Client: The target is arsenate reductase from Pseudomonadota, or possibly one domain of it, and my nanobody is modelled against a largely helical site.

Target sequence: MNTVIYGIPNCDSVKKARSWFESQDLSYTFIDFRKTAPSPLQVGNWIAAVGEKVLLNKRSTTWKNLSDDDRLKAEKGNALALLVAHPTLIKRPVLEHEGATTVGFNATDYATKFGR

Starting nanobody: EVQLVESGGGLVQPGGSLRLSCAASGFRFRFAAMSWVRQAPGKGLEWIGRIYAAGSTYYNPSLESLVTISRDNSKNTLYLQMNSLRAEDTATYYCARINYVLLGLDDDGLDYWGQGTTVTVSS

Predicted starting complex, target first:
């Protein structure tokens, strides 16, 4: 029933994901996490689903500007506080569908997930 | 209520292999991250690794070549495969559930533990 895409609207992978849904005539809710920051519970659920390594956007300027201590904490599996404080560190889009979470856009994976 | 029950322990020869199981109930196992921990006699707890709901894993680097964590969500069961066992792998092995909301900056985040299953590696 509920499909939610989280991300930043100007991000290329988010645009691709939204265009894919629209091309398939599939409903979804979009949440801009710069406007509505994800809660600790949401981020915790995303970490439990895919892991910190998959969820962390290490290519971002935010990651590159972190202290060595903060990077070490995130890499040792304690990324929750960091990702809540800095949503730009979250790889996008985050897709929630029927309790399951995926990160990033892959058209083949999406097609399989939605029976297309 | 949350329950975790380990099984599969026993006596095994050096160089042998063993698969431990952890039966989970009382929570939505398929959405939970899970961990294995062991304690050798007279020693402290040693973290083995974790597995995320999607199946990716992260291991203690010192054990990574010896162990494989897997899960079967249809059976609500977590597994630990151990190979090339040595006497130093003699320990009680525990499964535990990770709660990332409780995982603070200085906490392991393991909110429920099983009772443990004992593995003895001896000729």
């Amino acid at each position: 029933m509920n499909t939610v895409i989280y991300g930043i609207p100007n991000c290329d992978s988010v645009k691709k994901a939204r265009s894919w849904f629209e091309s398939q005539d599939l409903s979804y809710t979009f949440i801009d996490f710069r406007k509505t920051a994800p809660s600790p519970l949401q981020v915790g659920n995303w970490i439990a689903a895919v892991g910190e390594k998959v969820l962390l956007n290490k290519r971002s300027t935010t990651w590159k500007n972190l202290s060595d201590d903060d990077r070490l904490k995130a890499e040792k599996g304690n990324a929750l506080a960091l990702l809540v404080a800095h949503p730009t560190l979250i790889k996008r889009p985050v897709l929630e569908h029927e309790g399951a979470t995926t990160v990033g856009f892959n058209a083949t994976d999406y097609a399989t997930k939605f029976g297309r | 209520e949350v329950q975790l029950v380990e099984s599969g322990g026993g006596l095994v020869q050096p160089g042998g292999s063993l698969r431990l199981s952890c039966a989970a109930s009382g929570f939505r196992f398929r959405f939970a991250a899970m961990s294995w921990v062991r304690q050798a006699p007279g020693k402290g707890l040693e973290w083995i690794g974790r597995i995320y709901a999607a199946g990716s894993t992260y291991y203690n680097p010192s054990l990574e070549s010896l162990v494989t964590i897997s899960r079967d969500n249809s059976k609500n069961t977590l597994y630990l495969q151990m190979n090339s066992l040595r006497a130093e792998d003699t320990a009680t092995y525990y499964c535990a559930r990770i709660n990332y909301v409780l995982l603070g900056l200085d906490d392991d985040g393991l909110d429920y533990w099983g009772q443990g299953t004992t593995v003895t590696v001896s000729s």

How do they fit together?

Consultant: Every structure and binding outcome here is computed rather than measured. Numbering is sequential along each chain. In the nanobody's CDR2, Y52 lies across the target stretch from I47 to E52, while A53 and A54 form backbone-to-backbone hydrogen bonds with target A48 and A49, respectively. CDR1 contributes F31 and A33, and CDR3 contributes Y100, V101 and L105.

Client: Y52 covers target I47, A48, V50, G51 and E52, and hydrogen-bonds to that glutamate. What does Y52R do?

Consultant: This mutant is predicted to bind worse and cannot be placed reliably. A positive charge near target E52 apparently cannot replace the ring's flat surface.

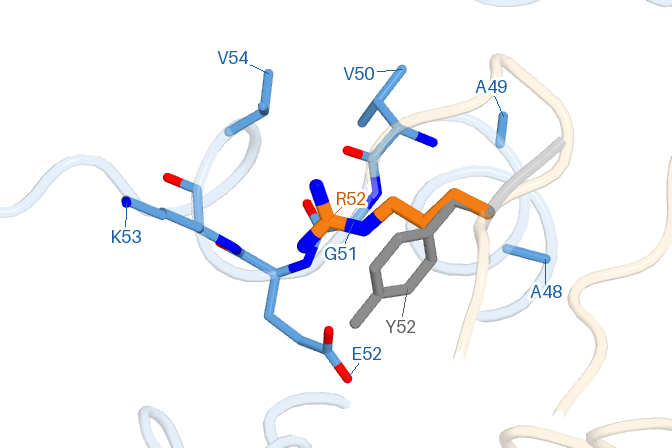
Y52R overlaid on the earlier pose near target A48, V50, G51 and E52, with the old side chain gray, the new one orange and target residues blue. The close-ups each come from a single predicted structure, whose polar contacts are dashed; some don't hold up in repeat predictions, and the text doesn't count them.

Client: And Y100V? The tyrosine rests on target G44, I47 and A48.

Consultant: Predicted binding is essentially unchanged, so the starting design stays. Valine reaches the same residues, and binder A53 gains a backbone hydrogen bond with target A49. A ring seems dispensable here.

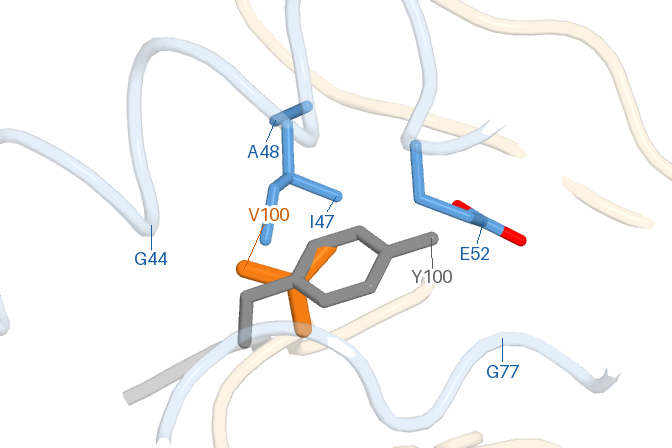
Y100V beside target G44, I47 and A48.

Client: Binder R50 only grazes target E52, K76 and G77. What about R50L?

Consultant: The modelled interface deteriorates, leaving the pose uncertain. A positive charge near target E52 may matter despite the light contact.

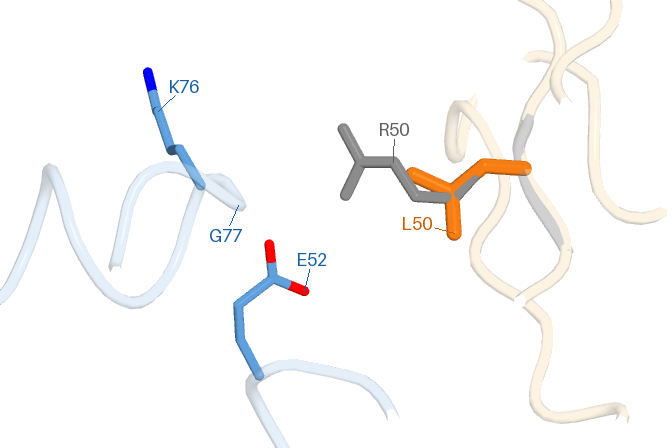
R50L overlaid on the earlier pose near target E52, K76 and G77.

Client: A53 sits against target A49 while bonding to A48. How does A53L fare?

Consultant: It is predicted to destabilize the complex. No dependable pose emerges, but leucine is probably too bulky where the backbones meet.

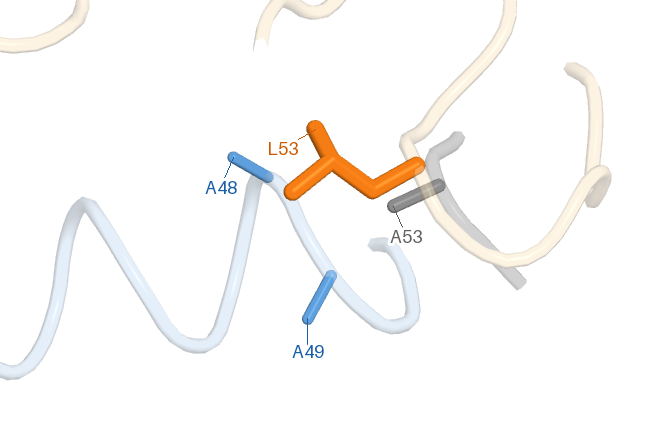
A53L beside target A48 and A49.

Client: What about Y58H, at a CDR2 position without consistent target contact?

Consultant: It is predicted to be tolerated, without a gain, and is not kept. Its placement is too uncertain to interpret.

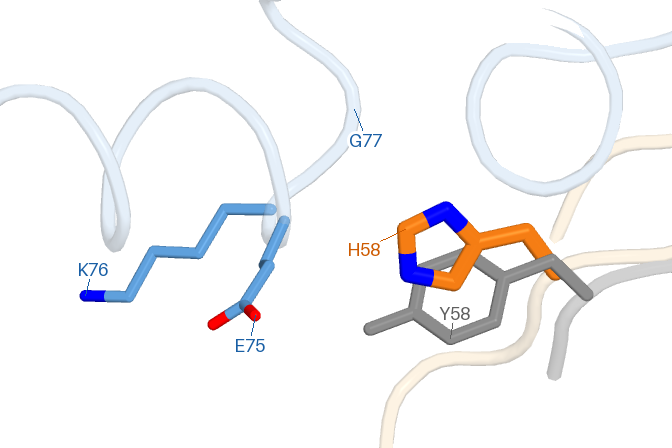
Y58H near target E75, K76 and G77.

Client: D106 in CDR3 also lacks a regular partner. What happens with D106L?

Consultant: Predicted binding is improved, making this the best design so far. Leucine finds no lasting partner either, so the contacts do not explain the gain.

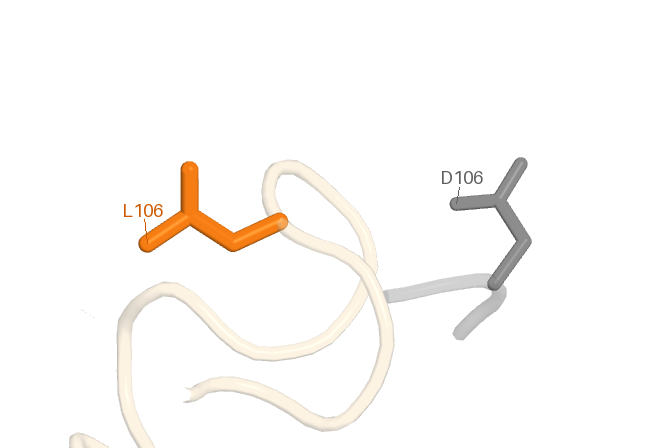
D106L with the old binder overlaid on the new pose and no target residue close enough to draw.

Client: With D106L in place, F31 lies against target G99 and A100. What does F31Y do?

Consultant: It is predicted to be damaging, and the pose becomes unreliable. The added hydroxyl may be costly to bury against this target loop.

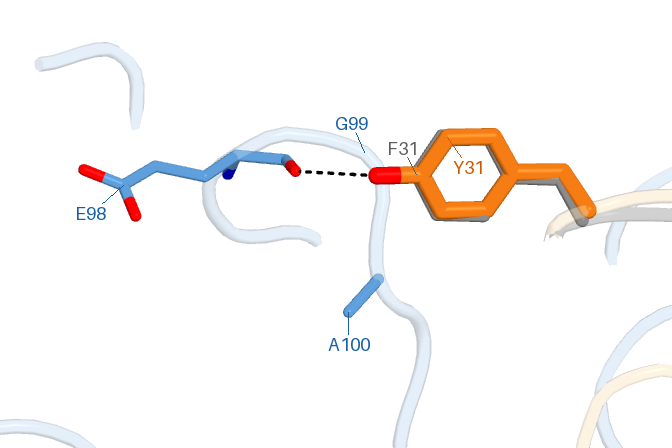
F31Y beside target E98, G99 and A100.

Client: And Y52K? Here the tyrosine touches target I47, A48, V50 and G51 and bonds to E52.

Consultant: Predicted binding is sharply reduced, with no convincing placement. A flexible lysine probably cannot reproduce the ring's broad packing.

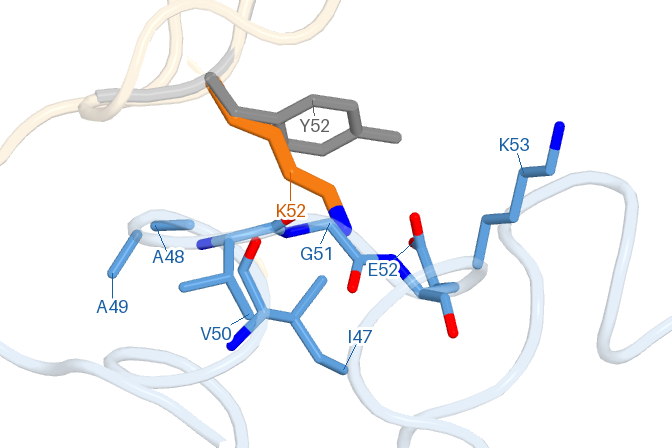
Y52K overlaid on the earlier pose near target I47, A48, V50, G51 and E52.

Client: S56 in CDR2 just brushes target V50. What about S56N?

Consultant: The modelled interface improves. Asparagine hydrogen-bonds to the backbone of target V50, probably because its amide reaches farther than serine's hydroxyl. The best design so far is now D106L+S56N.

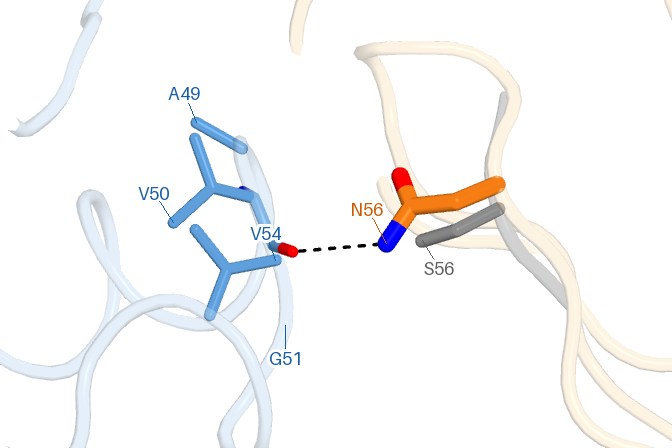
S56N beside target A49, V50, G51 and V54.

Client: In that design, Y52 covers target A48, V50 and G51 and still bonds to E52. How does Y52K fare here?

Consultant: It is predicted to bind far worse, again without a trustworthy pose. The new bond from N56 apparently cannot compensate for losing the ring.

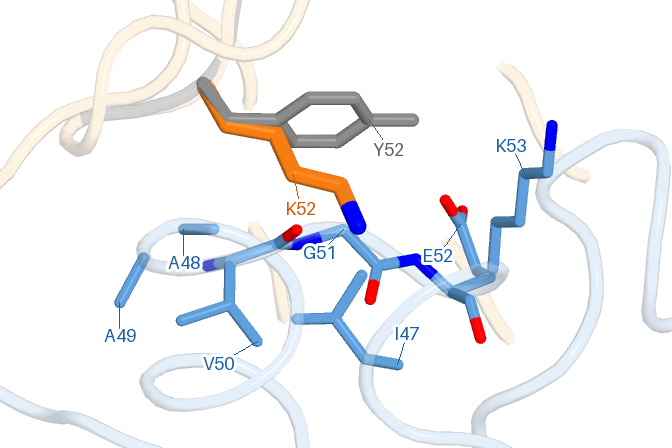
Y52K overlaid on the earlier pose near target A48, V50, G51 and E52.

Client: What about F31Y+V101G+G104L? F31 meets target G99 and A100, V101 meets target L41, and G104 has no consistent contact.

Consultant: Together they are predicted to destabilize the complex. Y31 touches target G99 and hydrogen-bonds to the E98 backbone, and L104 reaches target L80 and A81, but G101 loses target L41. That loss may contribute, though F31Y was already unfavorable alone.

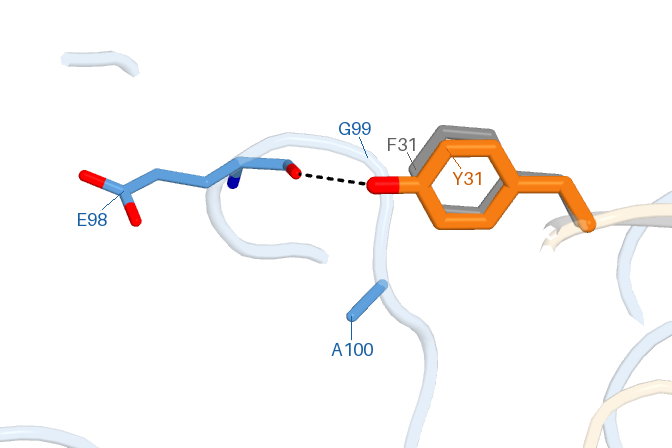
F31Y beside target E98, G99 and A100.

Client: And Y52N, replacing the same ring over target A48, V50 and G51 and its bond to E52?

Consultant: The modelled interface deteriorates severely, and the binder's position is unresolved. A short amide likely leaves too much of that surface uncovered.

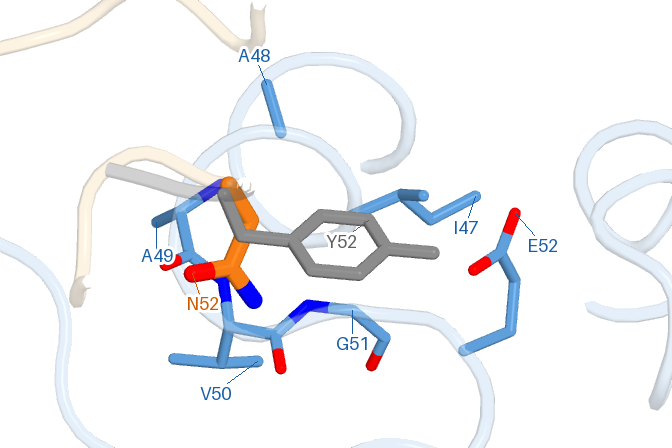
Y52N overlaid on the earlier pose near target A48, V50, G51 and E52.

Client: How about F31N+N56F+Y58D? F31 contacts target G99 and A100, N56 bonds to target V50, and Y58 now skims target K76.

Consultant: This mutant is predicted to bind much worse. N31 only grazes target A48 and G99, F56 trades the hydrogen bond for packing against target V50 and V54, and D58 forms a salt bridge with target K53. The losses at 31 and 56 plausibly outweigh that bridge, but their effects cannot be separated.

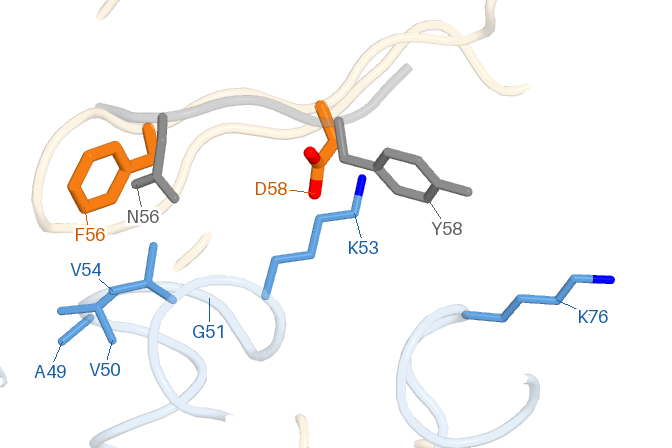
N56F+Y58D near target V50, K53, V54 and K76.

Client: What does A53G+I98V+G104L do? Of these, only A53 steadily engages the target, at A48 and A49.

Consultant: Predicted binding is reduced. G53 keeps the bond to target A48 but loses the packing against A49. L104 meets target L80 and A81, binder R50 bonds to the target G77 backbone, and Y58 rests against target K76 and bonds to its backbone. Losing alanine's methyl and rigidity may outweigh these additions, although no mutation is isolated.

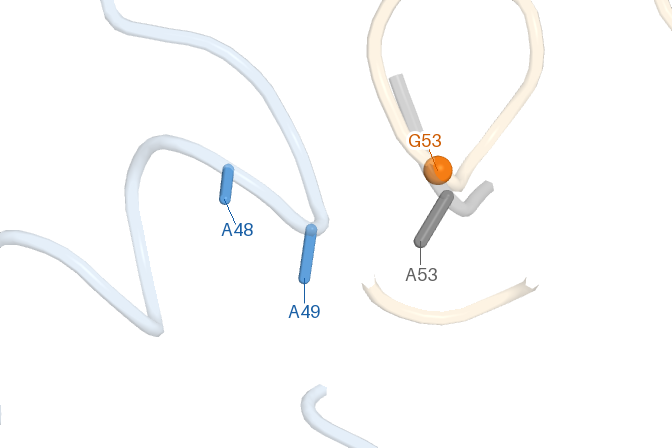
A53G beside target A48 and A49.

Client: And Y100L, where the tyrosine lies on target G44, I47 and A48?

Consultant: It is predicted to be highly damaging, with no reliable pose. Since valine was tolerated in the starting design, shape may matter more than hydrophobicity: leucine branches farther out and may fit this helix poorly.

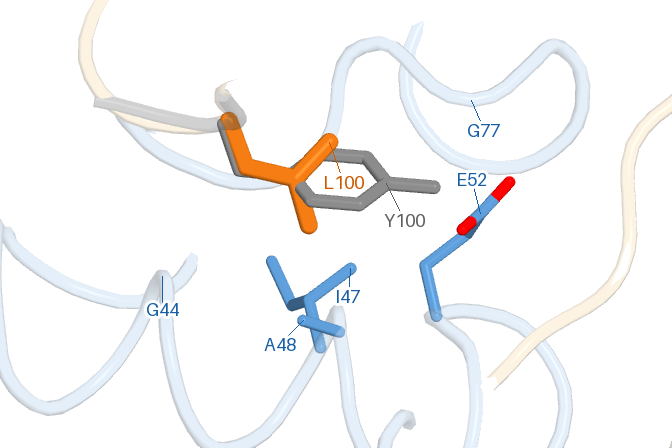
Y100L beside target G44, I47 and A48.

Client: What about F31R, replacing the ring against target G99 and A100?

Consultant: The mutant is predicted to bind worse. Arginine retains target G99 but loses A100, while binder R30 gains a hydrogen bond to the target E98 backbone. This spot seems to prefer a nonpolar ring.

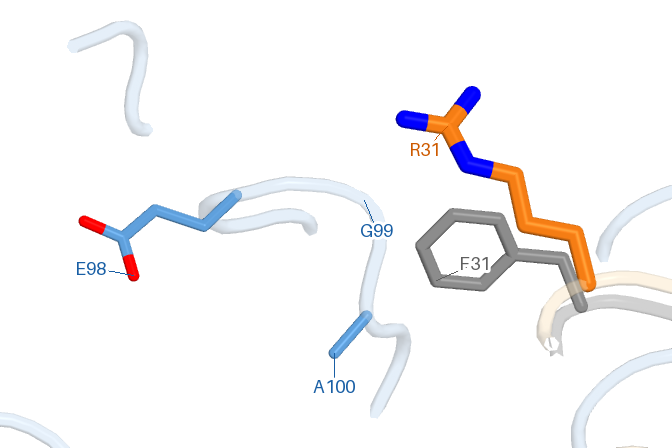
F31R beside target E98, G99 and A100.

Client: How does R50K fare, given the arginine's faint contact with target E52, K76 and G77?

Consultant: Predicted binding is about the same, so arginine stays. Lysine forms a salt bridge with target E52. Taken with R50L, this suggests that positive charge is the useful feature.

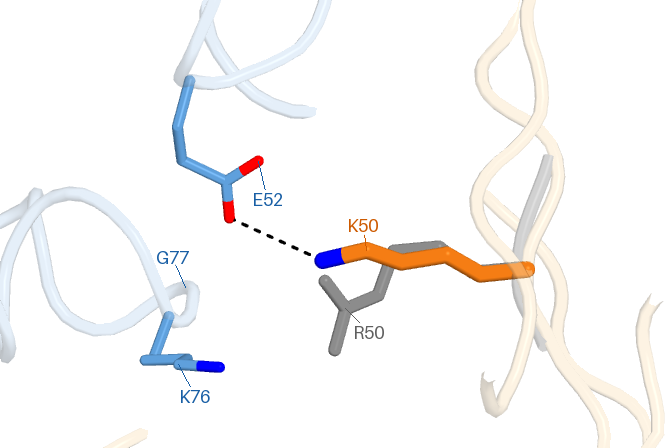
R50K near target E52, K76 and G77.

Client: And Y58D+L103A+D107E? Y58 brushes target K76, L103 brushes target G77 and N78, and D107 has no regular partner.

Consultant: The combination is predicted to stabilize the complex and is kept. D58 forms a salt bridge with target K53, while A103 and E107 make no lasting contact. Binder Y52 loses its bond to target E52, and Y100 its contact with target G44. The bridge is the likeliest benefit, but no mutant tests Y58D alone.

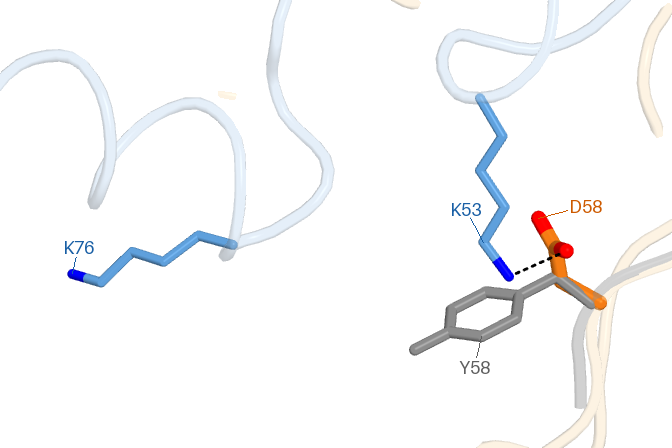
Y58D near target K53 and K76.

Client: Which design is best overall?

Consultant: The one carrying S56N+Y58D+L103A+D106L+D107E. It is predicted to bind far better than the start, with moderate confidence in the modelled interface.

Its sequence: EVQLVESGGGLVQPGGSLRLSCAASGFRFRFAAMSWVRQAPGKGLEWIGRIYAAGNTDYNPSLESLVTISRDNSKNTLYLQMNSLRAEDTATYYCARINYVLAGLLEDGLDYWGQGTTVTVSS

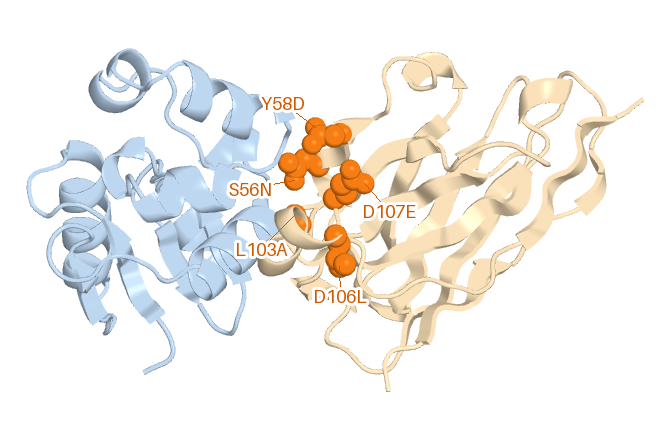
The whole final complex, with the target pale blue, the binder pale orange and side chains that differ from the start as orange spheres.

Client: So what does this target want from a binder?

Consultant: The predictions favor a CDR2 fitted closely along target A48 to K53. That means tyrosine at 52, apparently more for its ring than its hydrogen bond, and a small alanine at 53, with the backbones of 53 and 54 bonded to the target's. Around that core, they favor asparagine at 56 reaching the target V50 backbone, a positive residue at 50 near target E52, and probably aspartate at 58 opposite target K53. On the flanks, they favor phenylalanine at 31 against target G99 and tyrosine at 100 against target I47 and A48, where valine was also tolerated.

They argue against arginine, lysine or asparagine at 52, leucine at 50, 53 or 100, and more polar side chains at 31. Extra contacts at the edges are not expected to help if they come at the cost of existing packing.